Side-chain changes in a nanobody designed against a Listeria grayi ABM domain protein

The target was an ABM domain-containing protein from Listeria grayi, with this sequence: MDAVFGLLTNFHTKPEDQEKLAEILLRAAEALEDYQTCLQYQVILNANDREVVSVLEVWTDKGHHEASLENPATVEAINEARSLILSVERQKEFDFIGGKGI

The starting nanobody, numbered sequentially rather than by an antibody scheme, was: QVQLVESGGGSVQAGGSLRLSCAASGNIPRSAVLGWFRQGPGKEREGVASIYRSDGKTYYTDSVKGRFTISQDNAKNTIYLQMNSLKPEDTAMYFCAGARAGWVPLTDPDDVDYWGRGTQVTVSS

Co-folded model of the target and the binder:
């Protein structure tokens, strides 16, 4: 089985900032629409926790994800989001080995 | 393949000044945050100061505000820590540090992607 690189990032905010952060991250996701090496960039709200926004990323390999951190749209998203983020909780990196939708 | 190399440590009398440098090599992305941690005798490593590579904004822990200044020279891939009005409590091993994505300042060692080897600062009373 050939695995692809996955990353789940959990951002903690004040409840009033959850939606603002999600909007910033959705614009970052849209800027990646033409990146064939970005297989998924999903912004996730927890129905039971208004202080969390999550991002699931799936890339063909870790190197392409790391290269994307030079992307002006990604840098702009990080800079814009910084004032809304109280802390970042990051899960371990994942190997995605198959499934529906990837 | 990112390497961070500190310099400028040494011994000074209380009230004195030192300037630390940290030269970075390798591919540090524009999204990165770079900064300094310190570890005093018998203490845990603590964040001191951070600077965001893309926009130059800074963060300082409370105990150093007004005394320490972090700065960067992106053309040289180098950050600096100007330490003024030094106190014996500032005695520590100082580590250059970085994270690839600057979502938050460097306050938690678990968020650090790159560490330097450290440079000793000793402040005598």

All structures and binding outcomes here are computer predictions, not measurements.

The first trial, Tyr52Phe in CDR2, was predicted to be favorable for binding. The tyrosine had packed against the target's Arg82, and the phenylalanine did the same, while the binder's Val104 lost touch with the target's Ser87. Evidently the ring could lie against this arginine without a hydroxyl, although the contacts did not explain why removing it helped. This design became the running best.

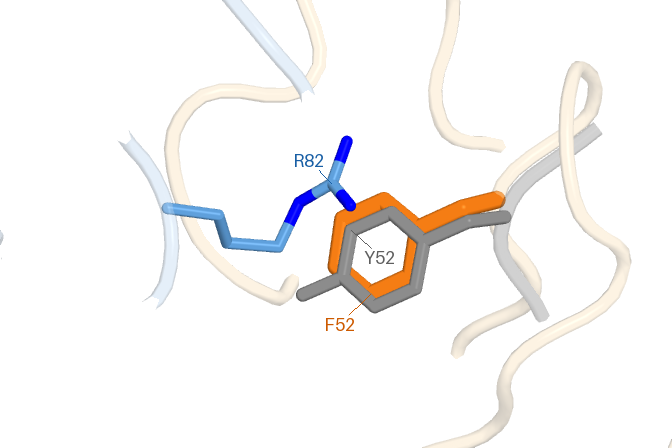
Tyr52Phe beside the target's Arg82, with the old side chain in gray, the new one in orange and target residues in blue. Here and below, any dashes link polar atoms that lie close in one sampled model; the text goes by what most predictions agree on, which may be fewer bonds.

With Val104Ile/Asp111Glu, both in CDR3, the binder was expected to bind about as strongly as the running best. Isoleucine rested on the target's Ile85 and Val88, just as valine had. Asp111 had only grazed the target's Val88 and Arg90, whereas the longer glutamate packed against Arg90 and hydrogen-bonded to its backbone. The extra contact brought no clear net benefit, and neither change was kept.

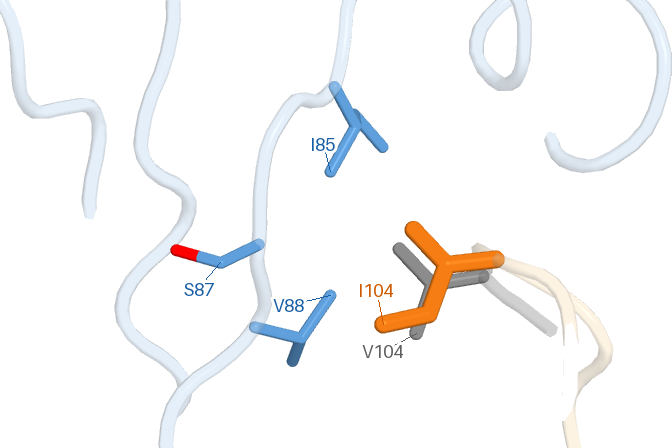
Val104Ile with the target's Ile85, Ser87 and Val88.

As a result of Ser31Met/Asp111Glu, predicted affinity decreased. Ser31, in CDR1, had hydrogen-bonded to the backbone of the target's Leu69, in a helix. Methionine has no hydroxyl to offer and made no lasting contact, and the binder's Pro29 also came off Leu69. Glu111 this time only brushed the target's Val88. The loosened CDR1 was the likelier cause, and the pair was dropped.

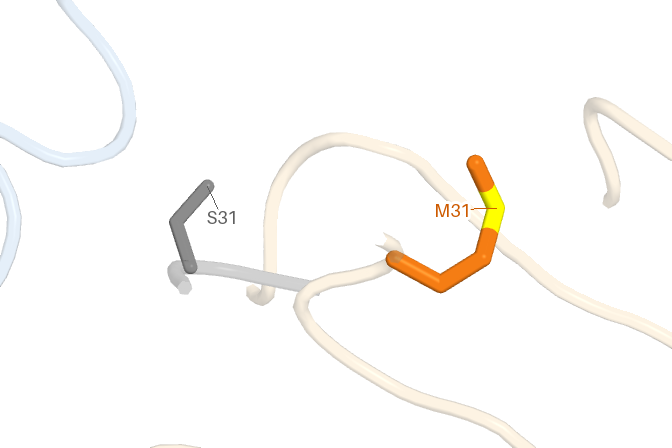
Ser31Met, with the old binder laid onto the new pose and no target residue near enough to draw.

Gly102Gln/Asp110Thr, in CDR3, was predicted to be strongly unfavorable. In the running best, Gly102 and Asp110 made backbone hydrogen bonds with the target's Arg82 and Arg90, respectively. The variant could not be placed reliably on the target, so there were no new contacts to interpret. Glycine allows close approaches and backbone angles that glutamine does not, which may have mattered, but either change could have contributed.

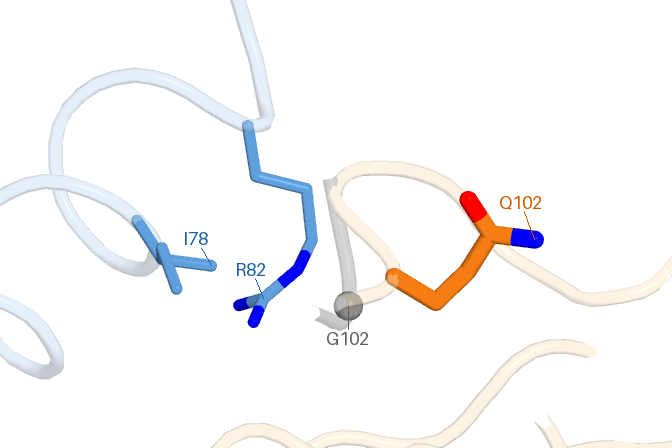
Gly102Gln with the target's Ile78 and Arg82.

Given Ser54Glu alone, in CDR2, the binder was expected to bind less strongly. Serine had hydrogen-bonded to the target's Asn79. Glutamate gave up that bond and lay against the target's Val75 instead. A long, charged side chain beside a hydrophobic residue was probably a poor exchange for a short polar one that met its partner. The serine stayed.

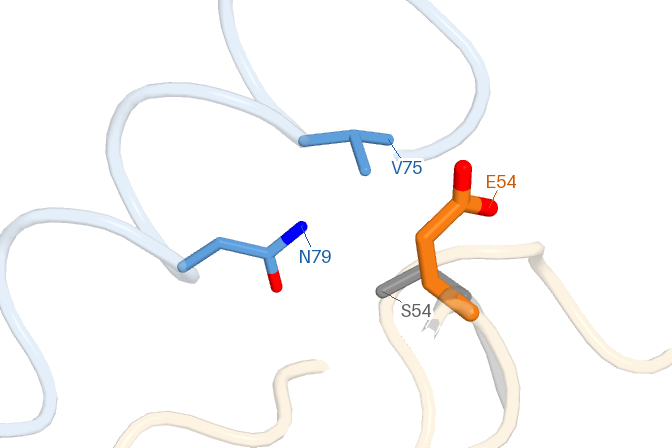
Ser54Glu with the target's Val75 and Asn79.

Following Arg100Tyr/Gly102Leu, in CDR3, predicted affinity fell sharply. Arg100 had formed salt bridges with the target's Glu66 and Glu93, despite lying near the like-charged Lys62, and Gly102 had supplied the backbone hydrogen bond to the target's Arg82. Again no trustworthy arrangement of the complex emerged. Removing the charge and putting a bulky residue in place of glycine were both plausible causes, and the trial could not separate them.

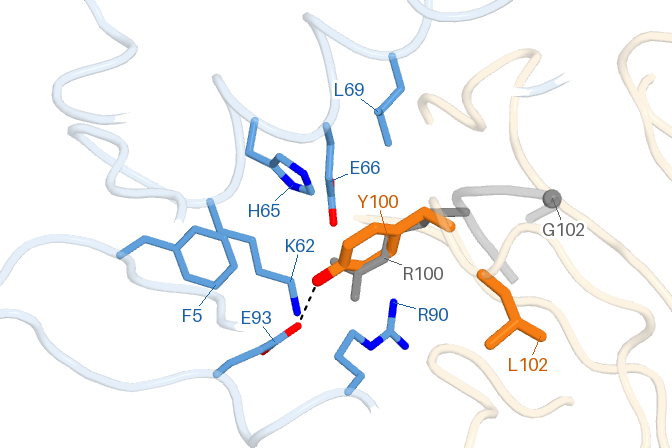
Arg100Tyr/Gly102Leu with target residues including Lys62, Glu66, Leu69, Arg90 and Glu93.

Asp110Tyr/Asp113Lys, later in CDR3, was computed to be roughly neutral for binding. Tyr110 lost the backbone hydrogen bond to the target's Arg90 and found no stable replacement. Asp113 had scarcely reached Arg90, and the lysine instead sat near the target's Lys62, while the binder's Arg100 was no longer close to it. One like-charge encounter may simply have replaced another, and the bond at position 110 appeared dispensable. The running best was unchanged.

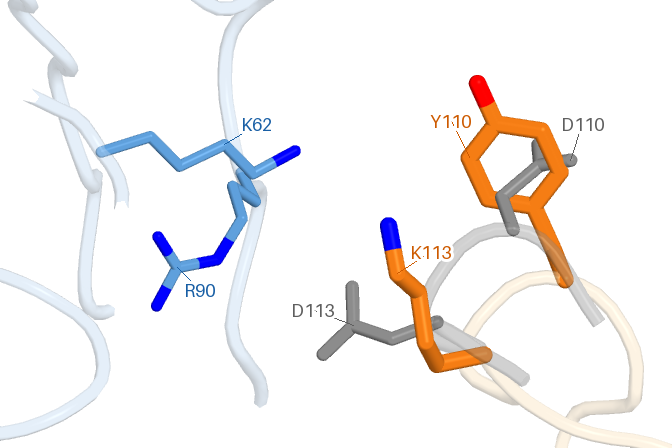
Asp110Tyr/Asp113Lys with the target's Lys62 and Arg90.

Carrying Ser31Ile/Asp113Glu, the binder was expected to bind much less strongly. Isoleucine lost the serine's hydrogen bond to the backbone of the target's Leu69, and the binder's Pro29 again left that leucine. Neither new side chain held a contact, and a new salt bridge from the binder's Arg30 to the target's Glu66 did not compensate. Since Asp113 had contributed so little contact, suspicion fell mainly on position 31.

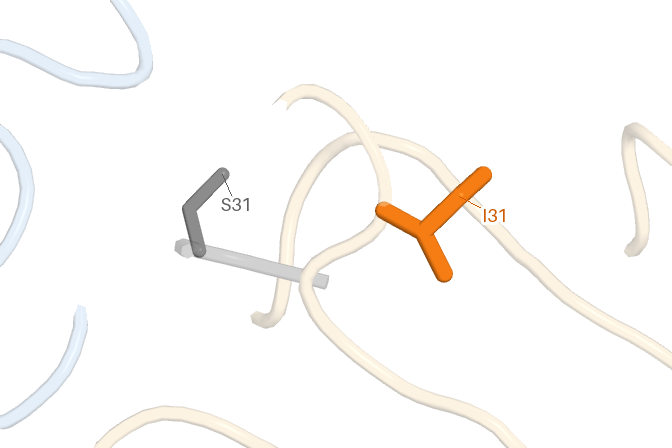
Ser31Ile, with the old binder superimposed on the new pose and no target residue within drawing range.

After Arg30Lys, in CDR1, predicted affinity held about steady. Arginine had made both a backbone hydrogen bond and a salt bridge with the target's Glu70, and lysine kept only the backbone bond. This suggested that the salt bridge added little, as is common for ion pairs exposed to water. With nothing gained, the arginine remained.

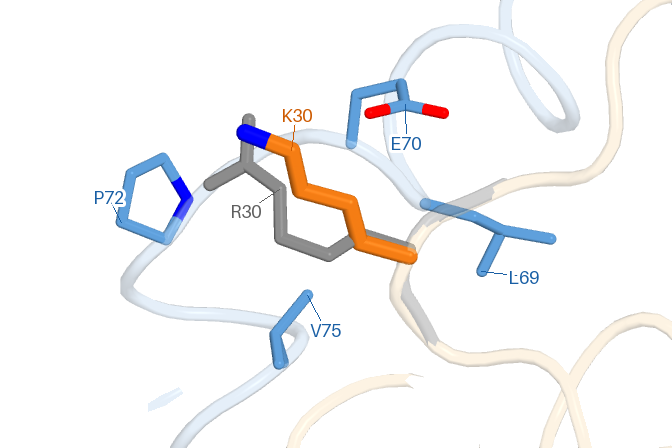
Arg30Lys with the target's Leu69, Glu70, Pro72 and Val75.

Gly102Ser/Val104Ala was predicted to be highly unfavorable. Ser102 preserved the backbone hydrogen bond to the target's Arg82 and even added a further bond to that residue. Alanine, however, lost the valine's packing on the target's Ile85 and only skimmed Val88. The loss of hydrophobic contact offered a ready explanation, but a side chain at position 102 might also have strained the loop. Neither change was carried forward.

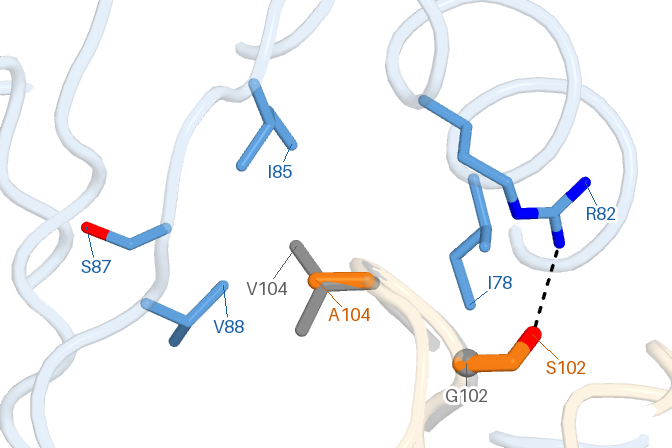
Gly102Ser/Val104Ala with the target's Ile78, Arg82, Ile85, Ser87 and Val88.

With Ile28Leu/Asp110Met, in CDR1 and CDR3, the binder was expected to bind about as well as before. Both residues tried at position 28 merely grazed the target's Glu70, though the binder's Pro29 now packed against it. Methionine replaced the backbone hydrogen bond to the target's Arg90 with a glancing contact. The binder's Arg100 lost both its salt bridge to the target's Glu66 and its proximity to Lys62, effects that may have offset each other. The pair was not kept.

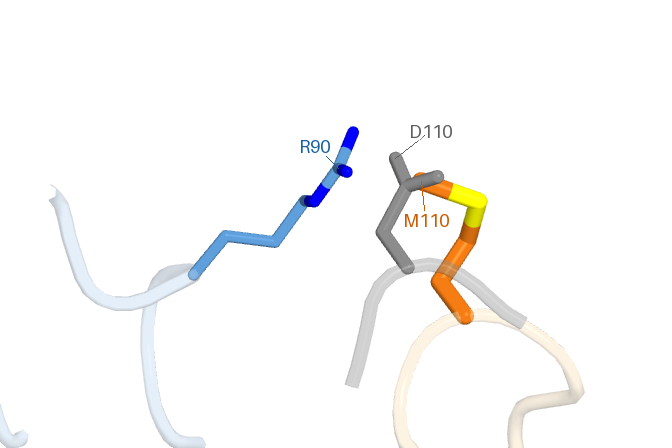
Asp110Met beside the target's Arg90.

As a result of Ala101Pro, in CDR3, modelled affinity decreased. Alanine had hardly touched the target's Ile78, while proline packed on both Ile78 and Leu69, and the binder's Pro29 gained contact with the target's Glu70. But the neighboring Gly102 lost its backbone hydrogen bond to the target's Arg82. Proline's ring restricts the backbone, and the likely lesson was that the loop's shape mattered more than the added packing.

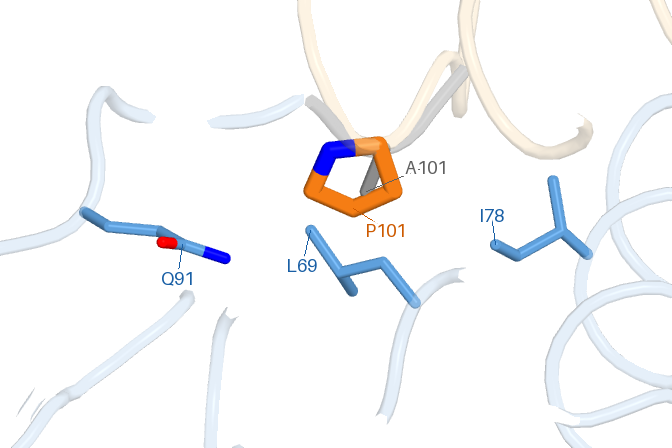
Ala101Pro with the target's Leu69, Ile78 and Gln91.

Pro29Met/Arg100Thr, in CDR1 and CDR3, was predicted to be unfavorable. Met29 packed on the target's Glu70 instead of Leu69, and the binder's Ser31 lost its bond to the Leu69 backbone. Thr100 packed on Leu69 but could not replace the arginine's salt bridges to the target's Glu66 and Glu93, although the binder's Arg30 picked up Glu66. With both loops altered, the loss could not be assigned to either change, and the running best stood.

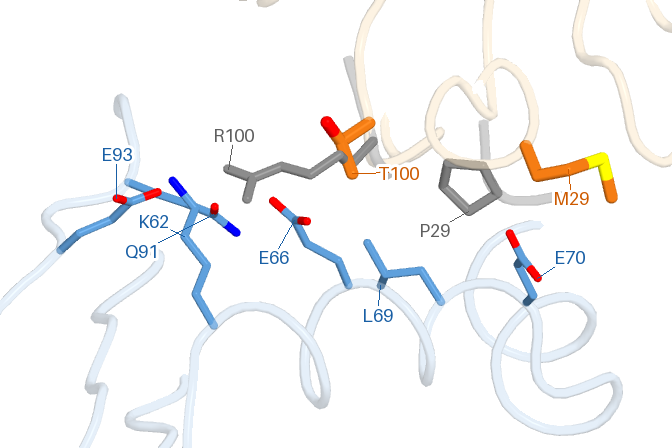
Pro29Met/Arg100Thr with target residues including Lys62, Glu66, Leu69, Glu70 and Glu93.

Given Ser31Met by itself, the binder was expected to bind less strongly. The hydrogen bond to the backbone of the target's Leu69 disappeared, methionine found no stable partner, and the binder's Pro29 left Leu69 again. The binder's Arg100 gained a hydrogen bond to the backbone of the target's Glu66 and was no longer near Lys62, but this was not enough. The methionine alone could therefore account for the earlier loss with Ser31Met/Asp111Glu.

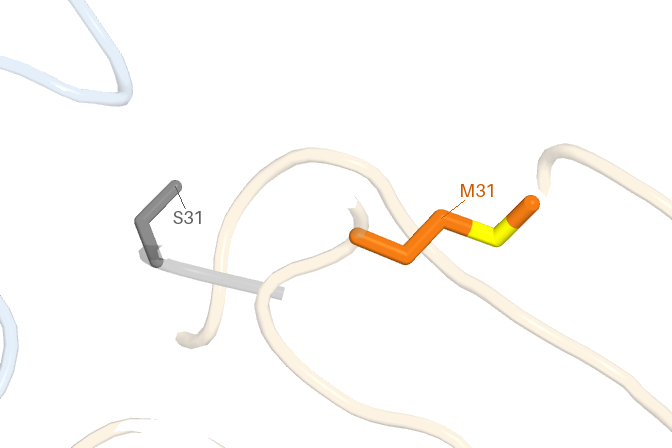
Ser31Met, with the old binder overlaid on the new pose and no target residue close enough to show.

Following Pro29Ser/Asp111Leu, predicted affinity increased. Ser29 packed on the target's Leu69, as proline had. Where Asp111 had only brushed the target's Val88 and Arg90, leucine packed against both, although the binder's Trp103 lost contact with Val88. Leucine suits a surface formed by a valine and an arginine's aliphatic stem, so it may have supplied the gain, but neither change was tried alone. Both were kept alongside Phe52 in the new running best.

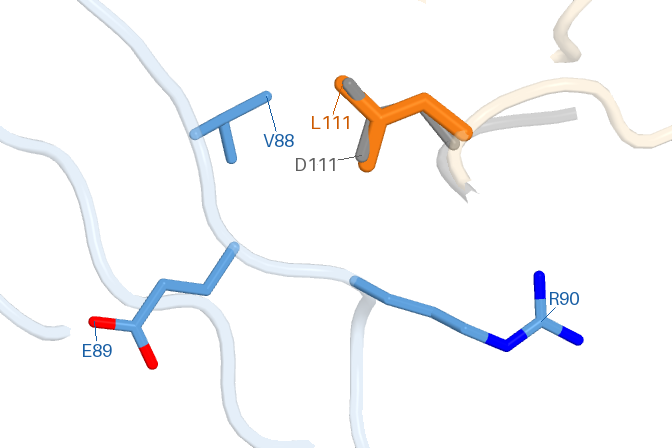
Asp111Leu with the target's Val88, Glu89 and Arg90.

Ser54Met was predicted to be strongly unfavorable against this running best. Methionine packed on the target's Val75 and Asn79 but lost the serine's hydrogen bond to Asn79. In CDR1, Ser31 lost its bond and packing with the target's Leu69, and Arg30 its packing on Glu70. The binder's Ser29 took up a bond to the Leu69 backbone, Arg100 packed on Leu69 and Trp103 regained Val88, without rescuing the design. As with glutamate, a long side chain seemed to fit poorly here.

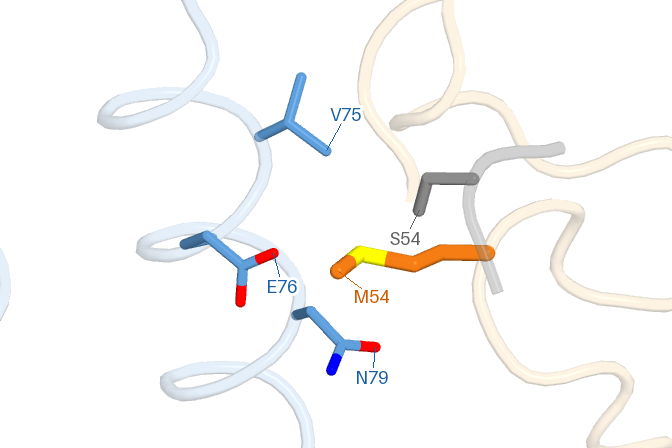
Ser54Met with the target's Val75, Glu76 and Asn79.

With Ser31Asn/Ser54Asn, the binder was expected to bind far less strongly. Asn54 kept a hydrogen bond to the target's Asn79, but Asn31 abandoned Leu69 for the target's Val75 and Ile78. The binder's Ser29 left Leu69 to hydrogen-bond with Glu70, Arg30 stopped packing on Glu70, and Ala101 settled against Leu69. The rearranged CDR1 pointed to position 31, where polarity alone seemed insufficient, though Asn54 may have shared the cost. Both serines were retained.

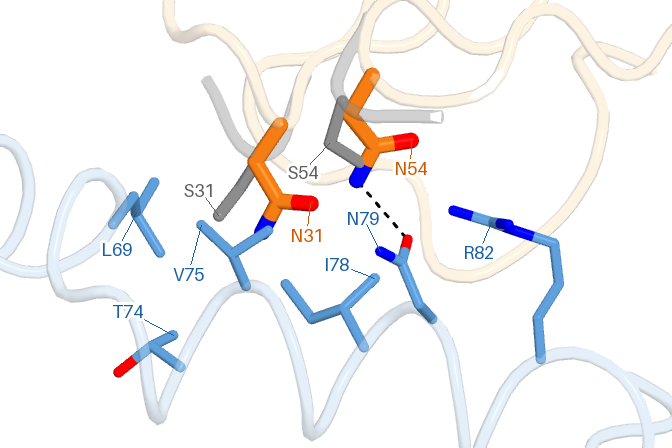
Ser31Asn/Ser54Asn with target residues including Leu69, Val75, Ile78 and Asn79.

The best design overall carried Pro29Ser/Tyr52Phe/Asp111Leu and was predicted to bind far better than the start, with a confidently modelled interface. Its sequence was: QVQLVESGGGSVQAGGSLRLSCAASGNISRSAVLGWFRQGPGKEREGVASIFRSDGKTYYTDSVKGRFTISQDNAKNTIYLQMNSLKPEDTAMYFCAGARAGWVPLTDPDLVDYWGRGTQVTVSS

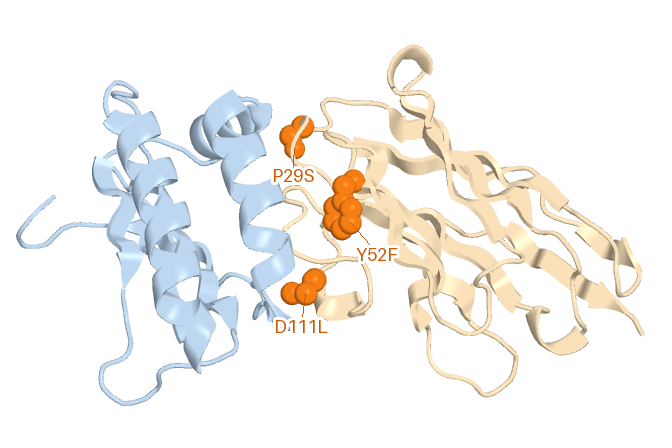
The final complex, with the target in pale blue, the binder in pale orange and the changed side chains as orange spheres.

Against this target, the predictions favored a hydrophobic CDR3 flanked by small, well-placed polar residues. The binder's Trp103, never varied, lay against the target's Phe11, Leu25, Ile78, Ala81 and Ile85. Beside it, valine or isoleucine at 104 covered Ile85 and Val88, and leucine at 111 extended the packing to Arg90. In CDR2, phenylalanine at 52 was preferred to tyrosine against the target's Arg82, which also formed a salt bridge with the binder's unvaried Asp55. Serine was favored at 31, bonding to the Leu69 backbone, and at 54, bonding to Asn79. Arg100 paired with the target's Glu66, though its own contribution was never isolated.

The predictions argued against larger residues at 31 and 54, and against proline at 101. Every variant that replaced Gly102 also fared much worse, always with a second change present, so the safer choice was to keep it and its backbone bond to Arg82. Positions 28, 30, 110 and 113 tolerated some substitutions. Added contacts were generally not worth having when they disturbed CDR1's hold on the target's Leu69 or CDR3's approach to Arg82.